Target, the C-terminal domain of a Streptomyces TetR family transcriptional regulator: GTDVTMLAAEGLSATERLRAHFAAQASRTSTTGVEYGCLLMTMASEGPTVGDEVGDVVRRSLAAWVGVLAPVIEEGQRSGEITSQEPASDLAAFLIDAFEGAGLRGKATRDEDAAMRSLGLALNAIKA

Starting binder, a nanobody (VHH): QVQLQESGGGLVQAGGSLRLSCAVSGIIDDDYIMYWYRQAPGKQRELVAIISSDGGTGYADSAKGRFTISRDNTKNTVYLQMDNLKPEDTAVYYCNASVGANYYWGQGTQVTVSS

The two are predicted to dock like this:
């Protein structure tokens, strides 16, 4: 499930809350266990082989993730912290894509910081 | 070159307190975000607390009310004050700094809480 604790942190700005949220997601990596974020994207990539029930869970999970990020992005747009005028849901999807795509690449390249580095670049791009 | 060095770990009885430190070198200014993570044996690493460059803070549910993150920019050091410690807080604690898009890790410090 999506842990929204950092998205509600009152001591942080909108973009700081987004960054903290993804940092919490990135910390779910284990050398012997199931990595939740990586598992979700692995199941998404195996769509034809995992059946419709798993596909529906993946679709709902990604939609729910966008749904919790979008309001925080909207706060950043209203405050001027995020200057992009694109729809907040599209920006949320963009952040997820950068994080998860780089996360998969990082597993292949043994770079445990890849996901957060790409997320940081994506955040910088929407703040400009 | 950015380097992080944790200290302050050790053995403490349940209900006790510890203060972890993360000394930061190689950063010209105070423009970094600091994270404290922990990882118990056989478990996933989890984010415990975050402090932004301007001092804003966030906490995981497991840390709220018991742990306090703070920074002293004159010493380039970030602290994690851990109070009312419980056996389940036993873990290796890592500091991790974000400078721009780059991330740097300390080596970790062991915290062991005995019942």
């Amino acid at each position: 499930g999506t842990d929204v604790t950092m998205l509600a942190a009152e001591g942080l700005s909108a973009t700081e809350r987004l960054r903290a949220h993804f940092a919490a997601q990135a910390s779910r990596t284990s050398t012997t266990g199931v990595e939740y974020g990586c598992l979700l994207m692995t199941m998404a990539s195996e769509g034809p082989t995992v059946g419709d029930e798993v596909g529906d869970v993946v679709r709902r999970s990604l939609a729910a993730w966008v749904g919790v990020l979008a309001p925080v992005i909207e706060e950043g747009q209203r405050s001027g912290e995020i200057t992009s005028q694109e729809p907040a849901s599209d920006l949320a999807a963009f952040l997820i894509d950068a994080f998860e795509g780089a996360g998969l690449r990082g597993k292949a390249t043994r770079d445990e910081d890849a996901a957060m580095r790409s997320l940081g670049l994506a955040l910088n791009a929407i703040k400009a | 070159q950015v380097q992080l060095q944790e200290s302050g770990g050790g053995l403490v009885q349940a209900g006790g307190s510890l203060r972890l430190s993360c000394a930061v070198s190689g950063i010209i200014d105070d423009d970094y975000i600091m994270y404290w993570y922990r990882q118990a044996p056989g478990k996933q690493r989890e984010l415990v607390a975050i402090i932004s460059s301007d001092g804003g803070t966030g906490y995981a549910d497991s840390a709220k009310g018991r742990f306090t993150i703070s920074r002293d920019n004159t010493k380039n050091t970030v602290y994690l004050q851990m109070d009312n410690l419980k056996p389940e807080d036993t873990a290796v604690y890592y500091c991790n700094a974000s400078v721009g898009a780059n991330y740097y890790w300390g080596q970790g410090t062991q915290v062991t809480v005995s019942s």

The site is a mostly helical surface where the target's small A20, A23 and A24 lie near charged E16 and R19, with D113, M116 and R117 alongside. The nanobody meets it with both its CDR loops and its framework. Numbering runs sequentially along each chain, without an antibody scheme.

All structures and outcomes here are model predictions, untested by experiment. Each mutant carries swaps in the nanobody and is compared with the parent sequence, the best design so far.

## Mutant 1

Problem: Is Y103→N, in CDR3, predicted to retain less affinity than the parent sequence?

Solution: Yes, it retains less. Tyrosine rests against the target's D113, M116 and R117, whereas asparagine only grazes them. The shorter, polar side chain probably covers too little of this patch.

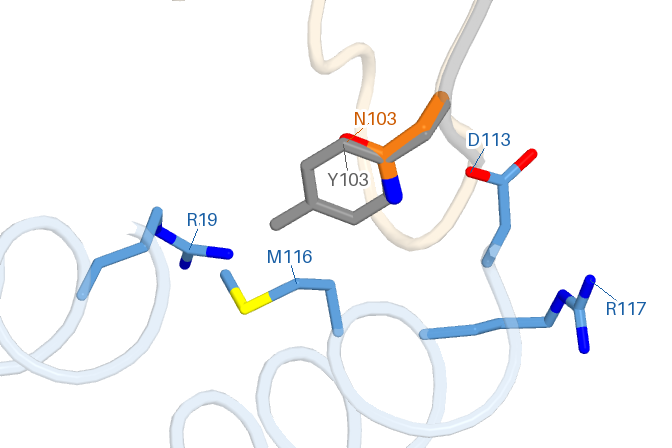
Y103→N, with the old side chain gray, the new one orange, and target R19, D113, M116 and R117 blue. Throughout, dashed lines are the polar contacts of just the one model drawn; the discussion ignores those that don't recur across predictions.

## Mutant 2

Problem: Does T57→R, in CDR2, show enhanced affinity in the model?

Solution: No, it is comparable, and the parent sequence stays. Threonine brushes the target's A9, G11 and L12, and arginine brushes just G11 and L12. The new charge finds no evident partner on this loop.

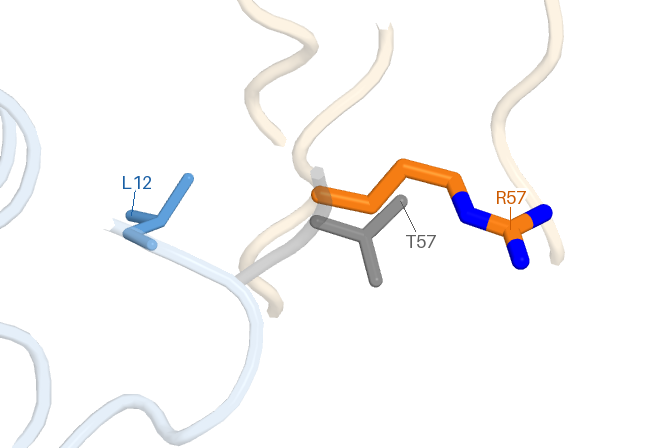
T57→R beside target L12.

## Mutant 3

Problem: Does Y35→L, in CDR1, leave predicted binding intact?

Solution: No, it impairs binding severely. Tyrosine lies against the target's A23, while the leucine mutant cannot be placed reliably. A broad ring may fill the space above the small alanine in a way that branched leucine cannot.

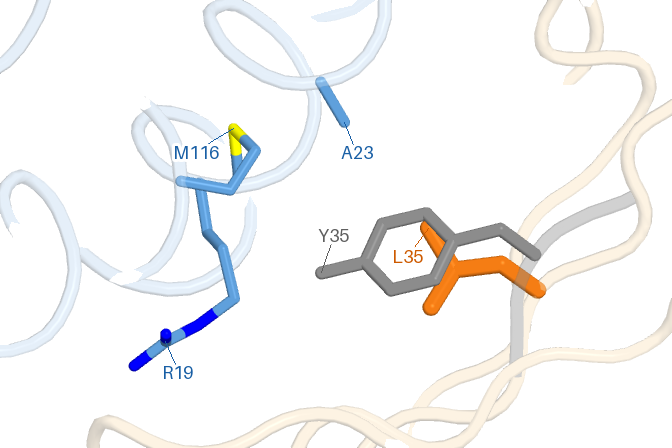
Y35→L near target R19, A23 and M116.

## Mutant 4

Problem: Going by the predictions, would you keep G58→M, in CDR2, or drop it?

Solution: Drop it; binding suffers greatly. Glycine sits lightly against the target's M6, A9 and L12, and methionine yields no dependable complex. These hydrophobic neighbors might seem to suit methionine, but there is probably no room for it.

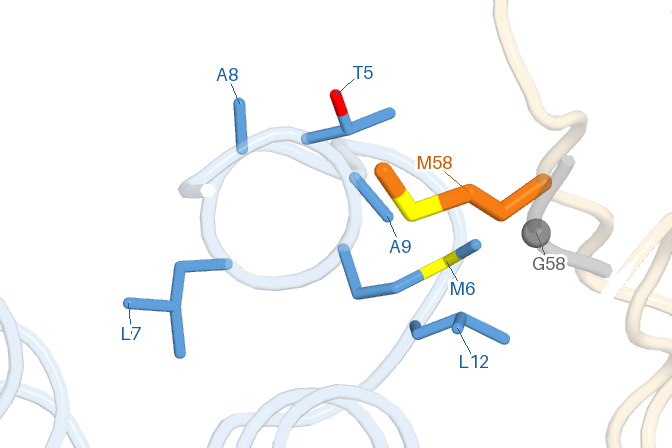
G58→M near target M6, A9 and L12.

## Mutant 5

Problem: Indicate whether I33→L, in CDR1, raises, lowers or preserves predicted binding.

Solution: It raises it, and the swap enters the parent sequence. Isoleucine packs against the target's R19, while leucine reaches both R19 and E16. Branching farther from the backbone may fit it better to the carbon stems of these charged residues.

The binder's G100 also gains a backbone hydrogen bond to R19. The gain survives some apparent costs: binder S52 loses its hold on target E16, binder D31 approaches that same acid, and binder Y103 eases off target D113.

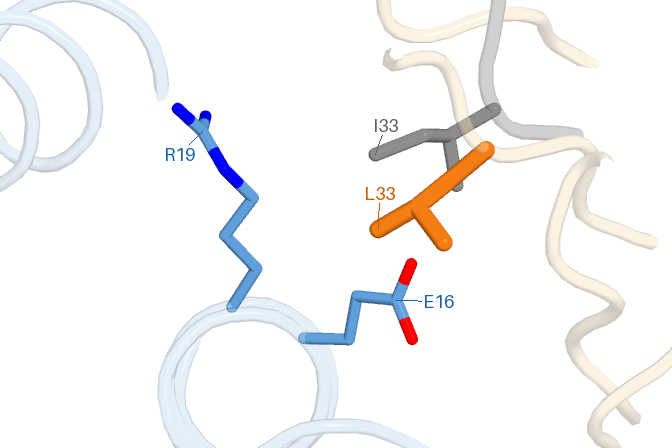
I33→L with target E16 and R19.

## Mutant 6

Problem: Would V99→D, in CDR3, hurt the binder's predicted grip?

Solution: No, binding should hold steady, so valine stays. Valine has no lasting target contact, whereas aspartate makes a backbone hydrogen bond to the target's R19. The binder's D31 gains one too, its G100 loses one, and its Y103 engages target M116 and R117 more closely. The rearrangement brings no net benefit.

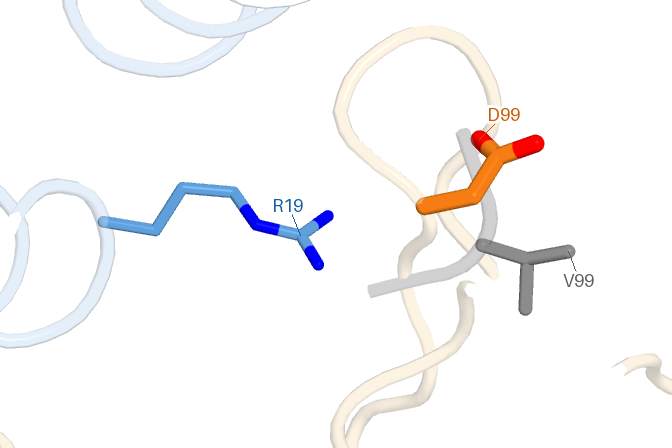
V99→D beside target R19.

## Mutant 7

Problem: Is D31→Y, in CDR1, expected to retain less affinity than the parent sequence?

Solution: Yes, it retains less. Aspartate sits near the like charge of the target's E16, which tyrosine merely skims. The binder's D54 also moves clear of E16, and its Q44 trades packing on target T29 for a hydrogen bond to T32. These contacts do not explain the loss, but relieving apparent repulsion is no guarantee of a gain.

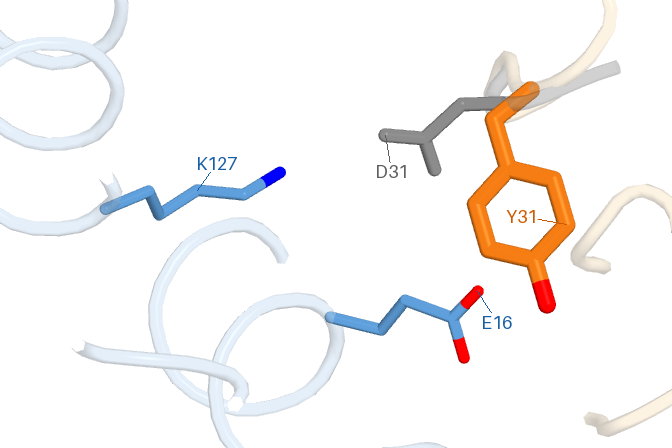
D31→Y with target E16 and K127.

## Mutant 8

Problem: Does Y59→P, in CDR2, show enhanced computed affinity?

Solution: No, it is sharply diminished. Tyrosine only grazes the target's T5 and M6. Proline packs against T5, and the binder's I50 gains contact with M6, but the hydrogen bond from binder D61 to T5 disappears. Proline restricts the backbone and lacks an amide hydrogen, so it may distort this stretch.

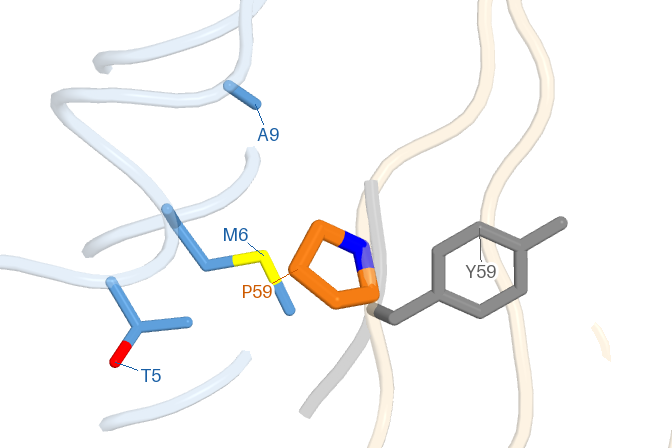
Y59→P near target T5, M6 and A9.

## Mutant 9

Problem: Do S52→G and Y59→W, together in CDR2, leave modelled binding intact?

Solution: No, they impair it. Before and after, position 52 brushes the target's L12 and E16, and position 59 its T5 and M6. The binder's S53 and S98 gain hydrogen bonds to target E16 and R19 respectively, while binder D61 again loses its bond to T5. Neither swap can be blamed alone.

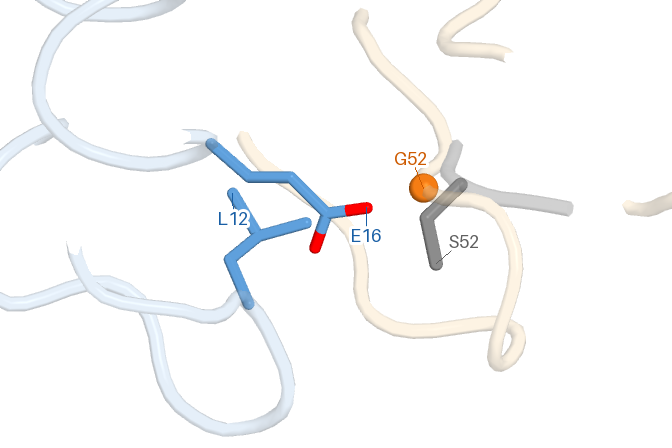
S52→G with target L12 and E16.

## Mutant 10

Problem: On the model's evidence, would you keep G56→T, in CDR2, or drop it?

Solution: Drop it; binding suffers badly. Glycine lies lightly against the target's G11 and L12, and the threonine mutant has no trustworthy placement. A side chain may crowd the target loop, or CDR2 may need a backbone bend that glycine adopts most easily.

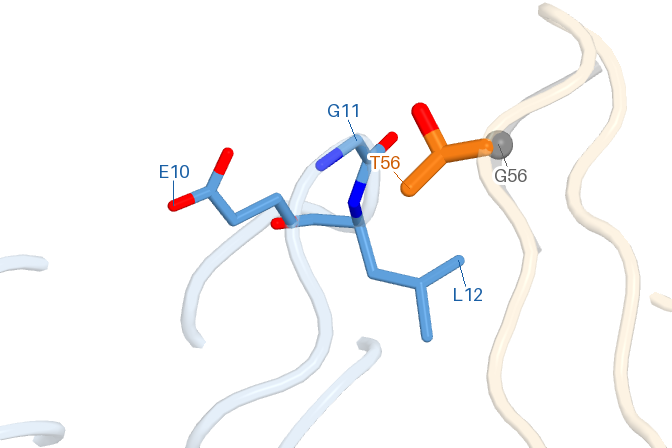
G56→T, overlaid on the parent pose, beside target E10, G11 and L12.

## Mutant 11

Problem: Indicate whether D31→S in CDR1 with S52→D in CDR2 raises, lowers or preserves predicted binding.

Solution: The pair lowers it steeply, and no convincing complex emerges. In the parent sequence, both positions lie near the target's E16. The swaps remove one acid but add another, where S52 also brushes target L12. Repulsion or crowding at 52 is plausible, though the two effects cannot be separated.

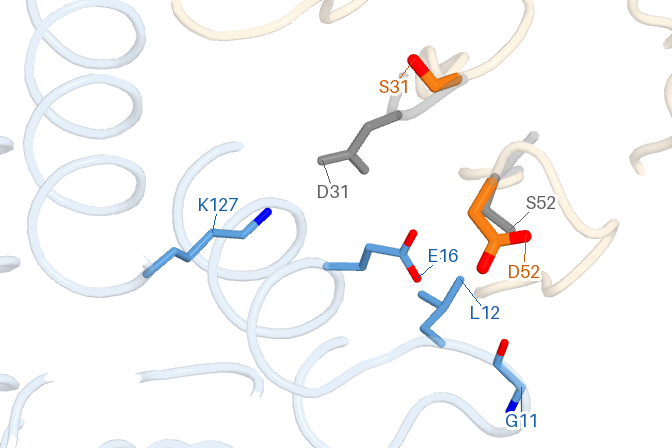
S52→D and D31→S with target G11, L12, E16 and K127.

## Mutant 12

Problem: Would Y32→N, in CDR1, hurt the binder's modelled grip?

Solution: No, it would improve it, and the swap is carried forward. Neither side chain touches the target steadily. The binder's D31 is no longer close to target E16, while binder Q44 and G100 lose their contacts with T29 and R19. An indirect change in loop shape is possible, but the contacts offer no clear explanation.

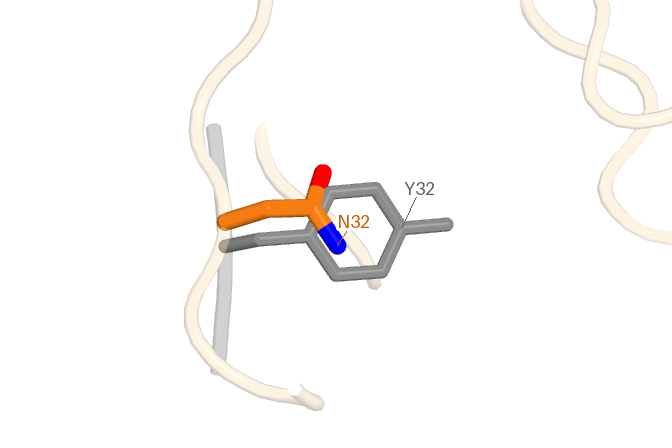
Y32→N, with no target residue close enough to draw.

## Mutant 13

Problem: Is S52→R, in CDR2, predicted to retain less affinity than the parent sequence?

Solution: Yes, far less. Serine just reaches the target's L12 and E16, and with arginine the model finds no reliable arrangement. Although a positive charge could pair with E16, space may matter more. Both mutants that enlarge position 52 do badly, whichever charge they add.

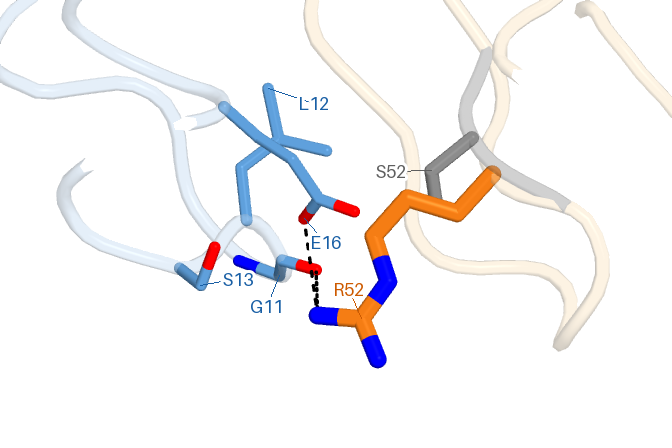
S52→R near target G11, L12, S13 and E16.

## Mutant 14

Problem: Does I28→T with L33→I, both in CDR1, show enhanced predicted affinity?

Solution: No, it is diminished. Position 28 has no steady target contact either way. At 33, leucine's packing against the target's E16 and R19 shrinks to a glancing touch on R19. This agrees with mutant 5's preference for leucine, although I28→T may contribute.

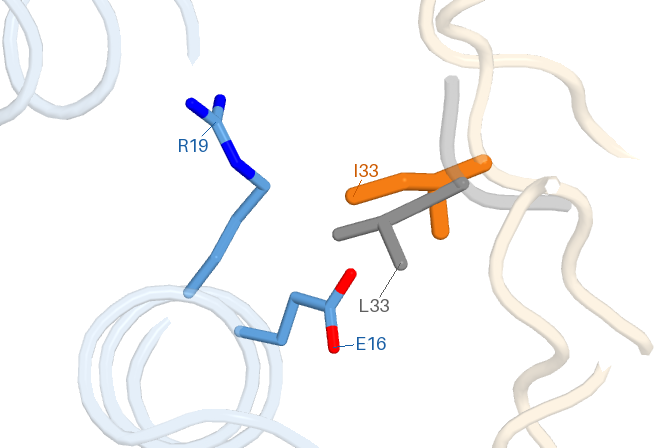
L33→I with target E16 and R19.

## Mutant 15

Problem: Do M34→V in CDR1 and S98→N in CDR3 leave computed binding intact?

Solution: Yes, and they improve it, so both join the parent sequence. Position 34 makes no lasting target contact before or after. Serine at 98 hardly reaches the target's R19, but the longer asparagine packs against it, and the binder's Y103 gains a hydrogen bond to R19. A snugger fit around this arginine is a plausible reason, though neither swap is tried alone.

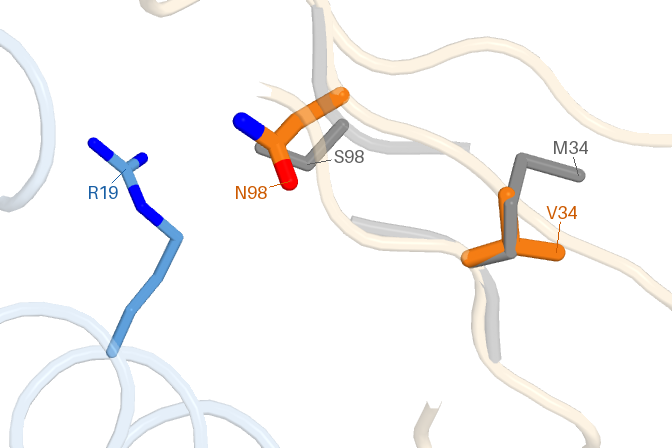
S98→N and M34→V, with target R19.

## Mutant 16

Problem: Judging by the predictions, would you keep G56→Y in CDR2 with N98→W in CDR3, or drop the pair?

Solution: Drop it; binding suffers heavily, and the complex cannot be modelled with confidence. Large rings replace a glycine beside the target's G11 and L12 and an asparagine against its R19. Either could cause crowding. Since G56→T alone is already very damaging, this says little about tryptophan at 98.

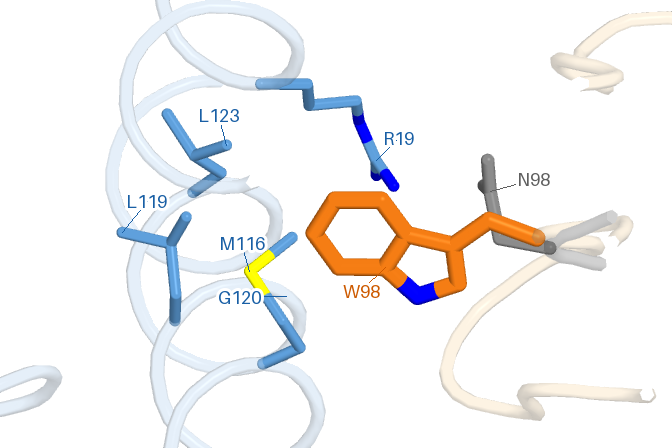
N98→W near target R19, M116, L119, G120 and L123.

## Mutant 17

Problem: Indicate whether Y103→L, in CDR3, raises, lowers or preserves predicted binding.

Solution: It preserves it, and the parent sequence stays. Leucine keeps tyrosine's packing against the target's D113 and M116, but not its hydrogen bond to R19. The binder's Y37 also loses its packing against target S27. Set beside asparagine's loss in mutant 1, on an earlier parent, this suggests that hydrophobic bulk matters more here than the hydroxyl.

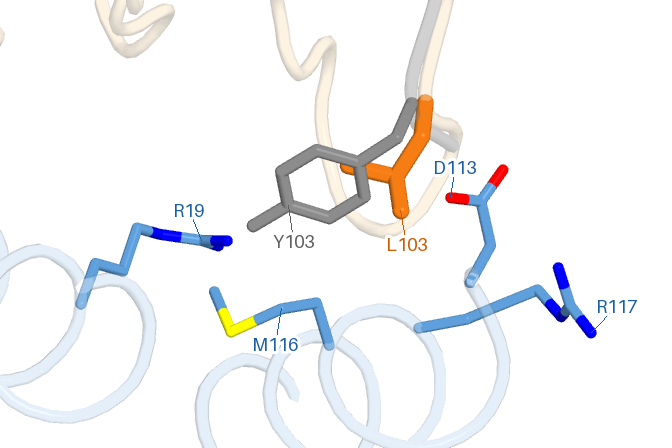
Y103→L with target R19, D113, M116 and R117.

## What the target wants

The best design comes from mutant 15 and carries Y32→N, I33→L, M34→V and S98→N: QVQLQESGGGLVQAGGSLRLSCAVSGIIDDDNLVYWYRQAPGKQRELVAIISSDGGTGYADSAKGRFTISRDNTKNTVYLQMDNLKPEDTAVYYCNANVGANYYWGQGTQVTVSS

It is predicted to bind far better than the starting nanobody, with moderate confidence in the modelled interface.

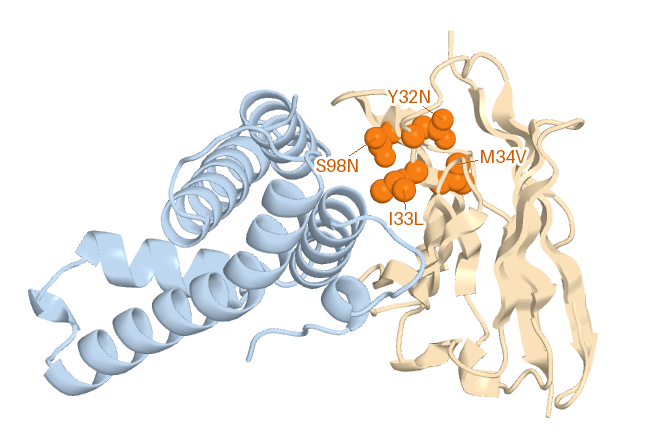
The final complex, with the target pale blue, the binder pale orange, and side chains that differ from the start as orange spheres.

The predictions favor close packing on the target's helices. On the binder, that means leucine at 33 against E16 and R19, tyrosine at 35 over A23, and a sizeable hydrophobic residue, tyrosine or leucine, at 103 against D113 and M116. Asparagine at 98 beside R19 is favored in combination with valine at 34. Asparagine is also favored at 32, away from the interface.

Other binder positions support the modelled interface but are never varied. L47 covers the target's M6, A23 and A24, I50 meets A20, and A101 meets G120 and L121. Binder R45 forms a salt bridge with target E112, and binder W105 hydrogen-bonds to D113.

The predictions also favor a compact CDR2 beside the target's A9 to L12 loop, with serine at 52 and glycine at 56 and 58. They argue against larger side chains there, proline at 59, leucine at 35 and asparagine at 103. Nor do they favor replacing the binder's D31 merely to avoid target E16, and in the final model that aspartate forms a salt bridge with the target's K127.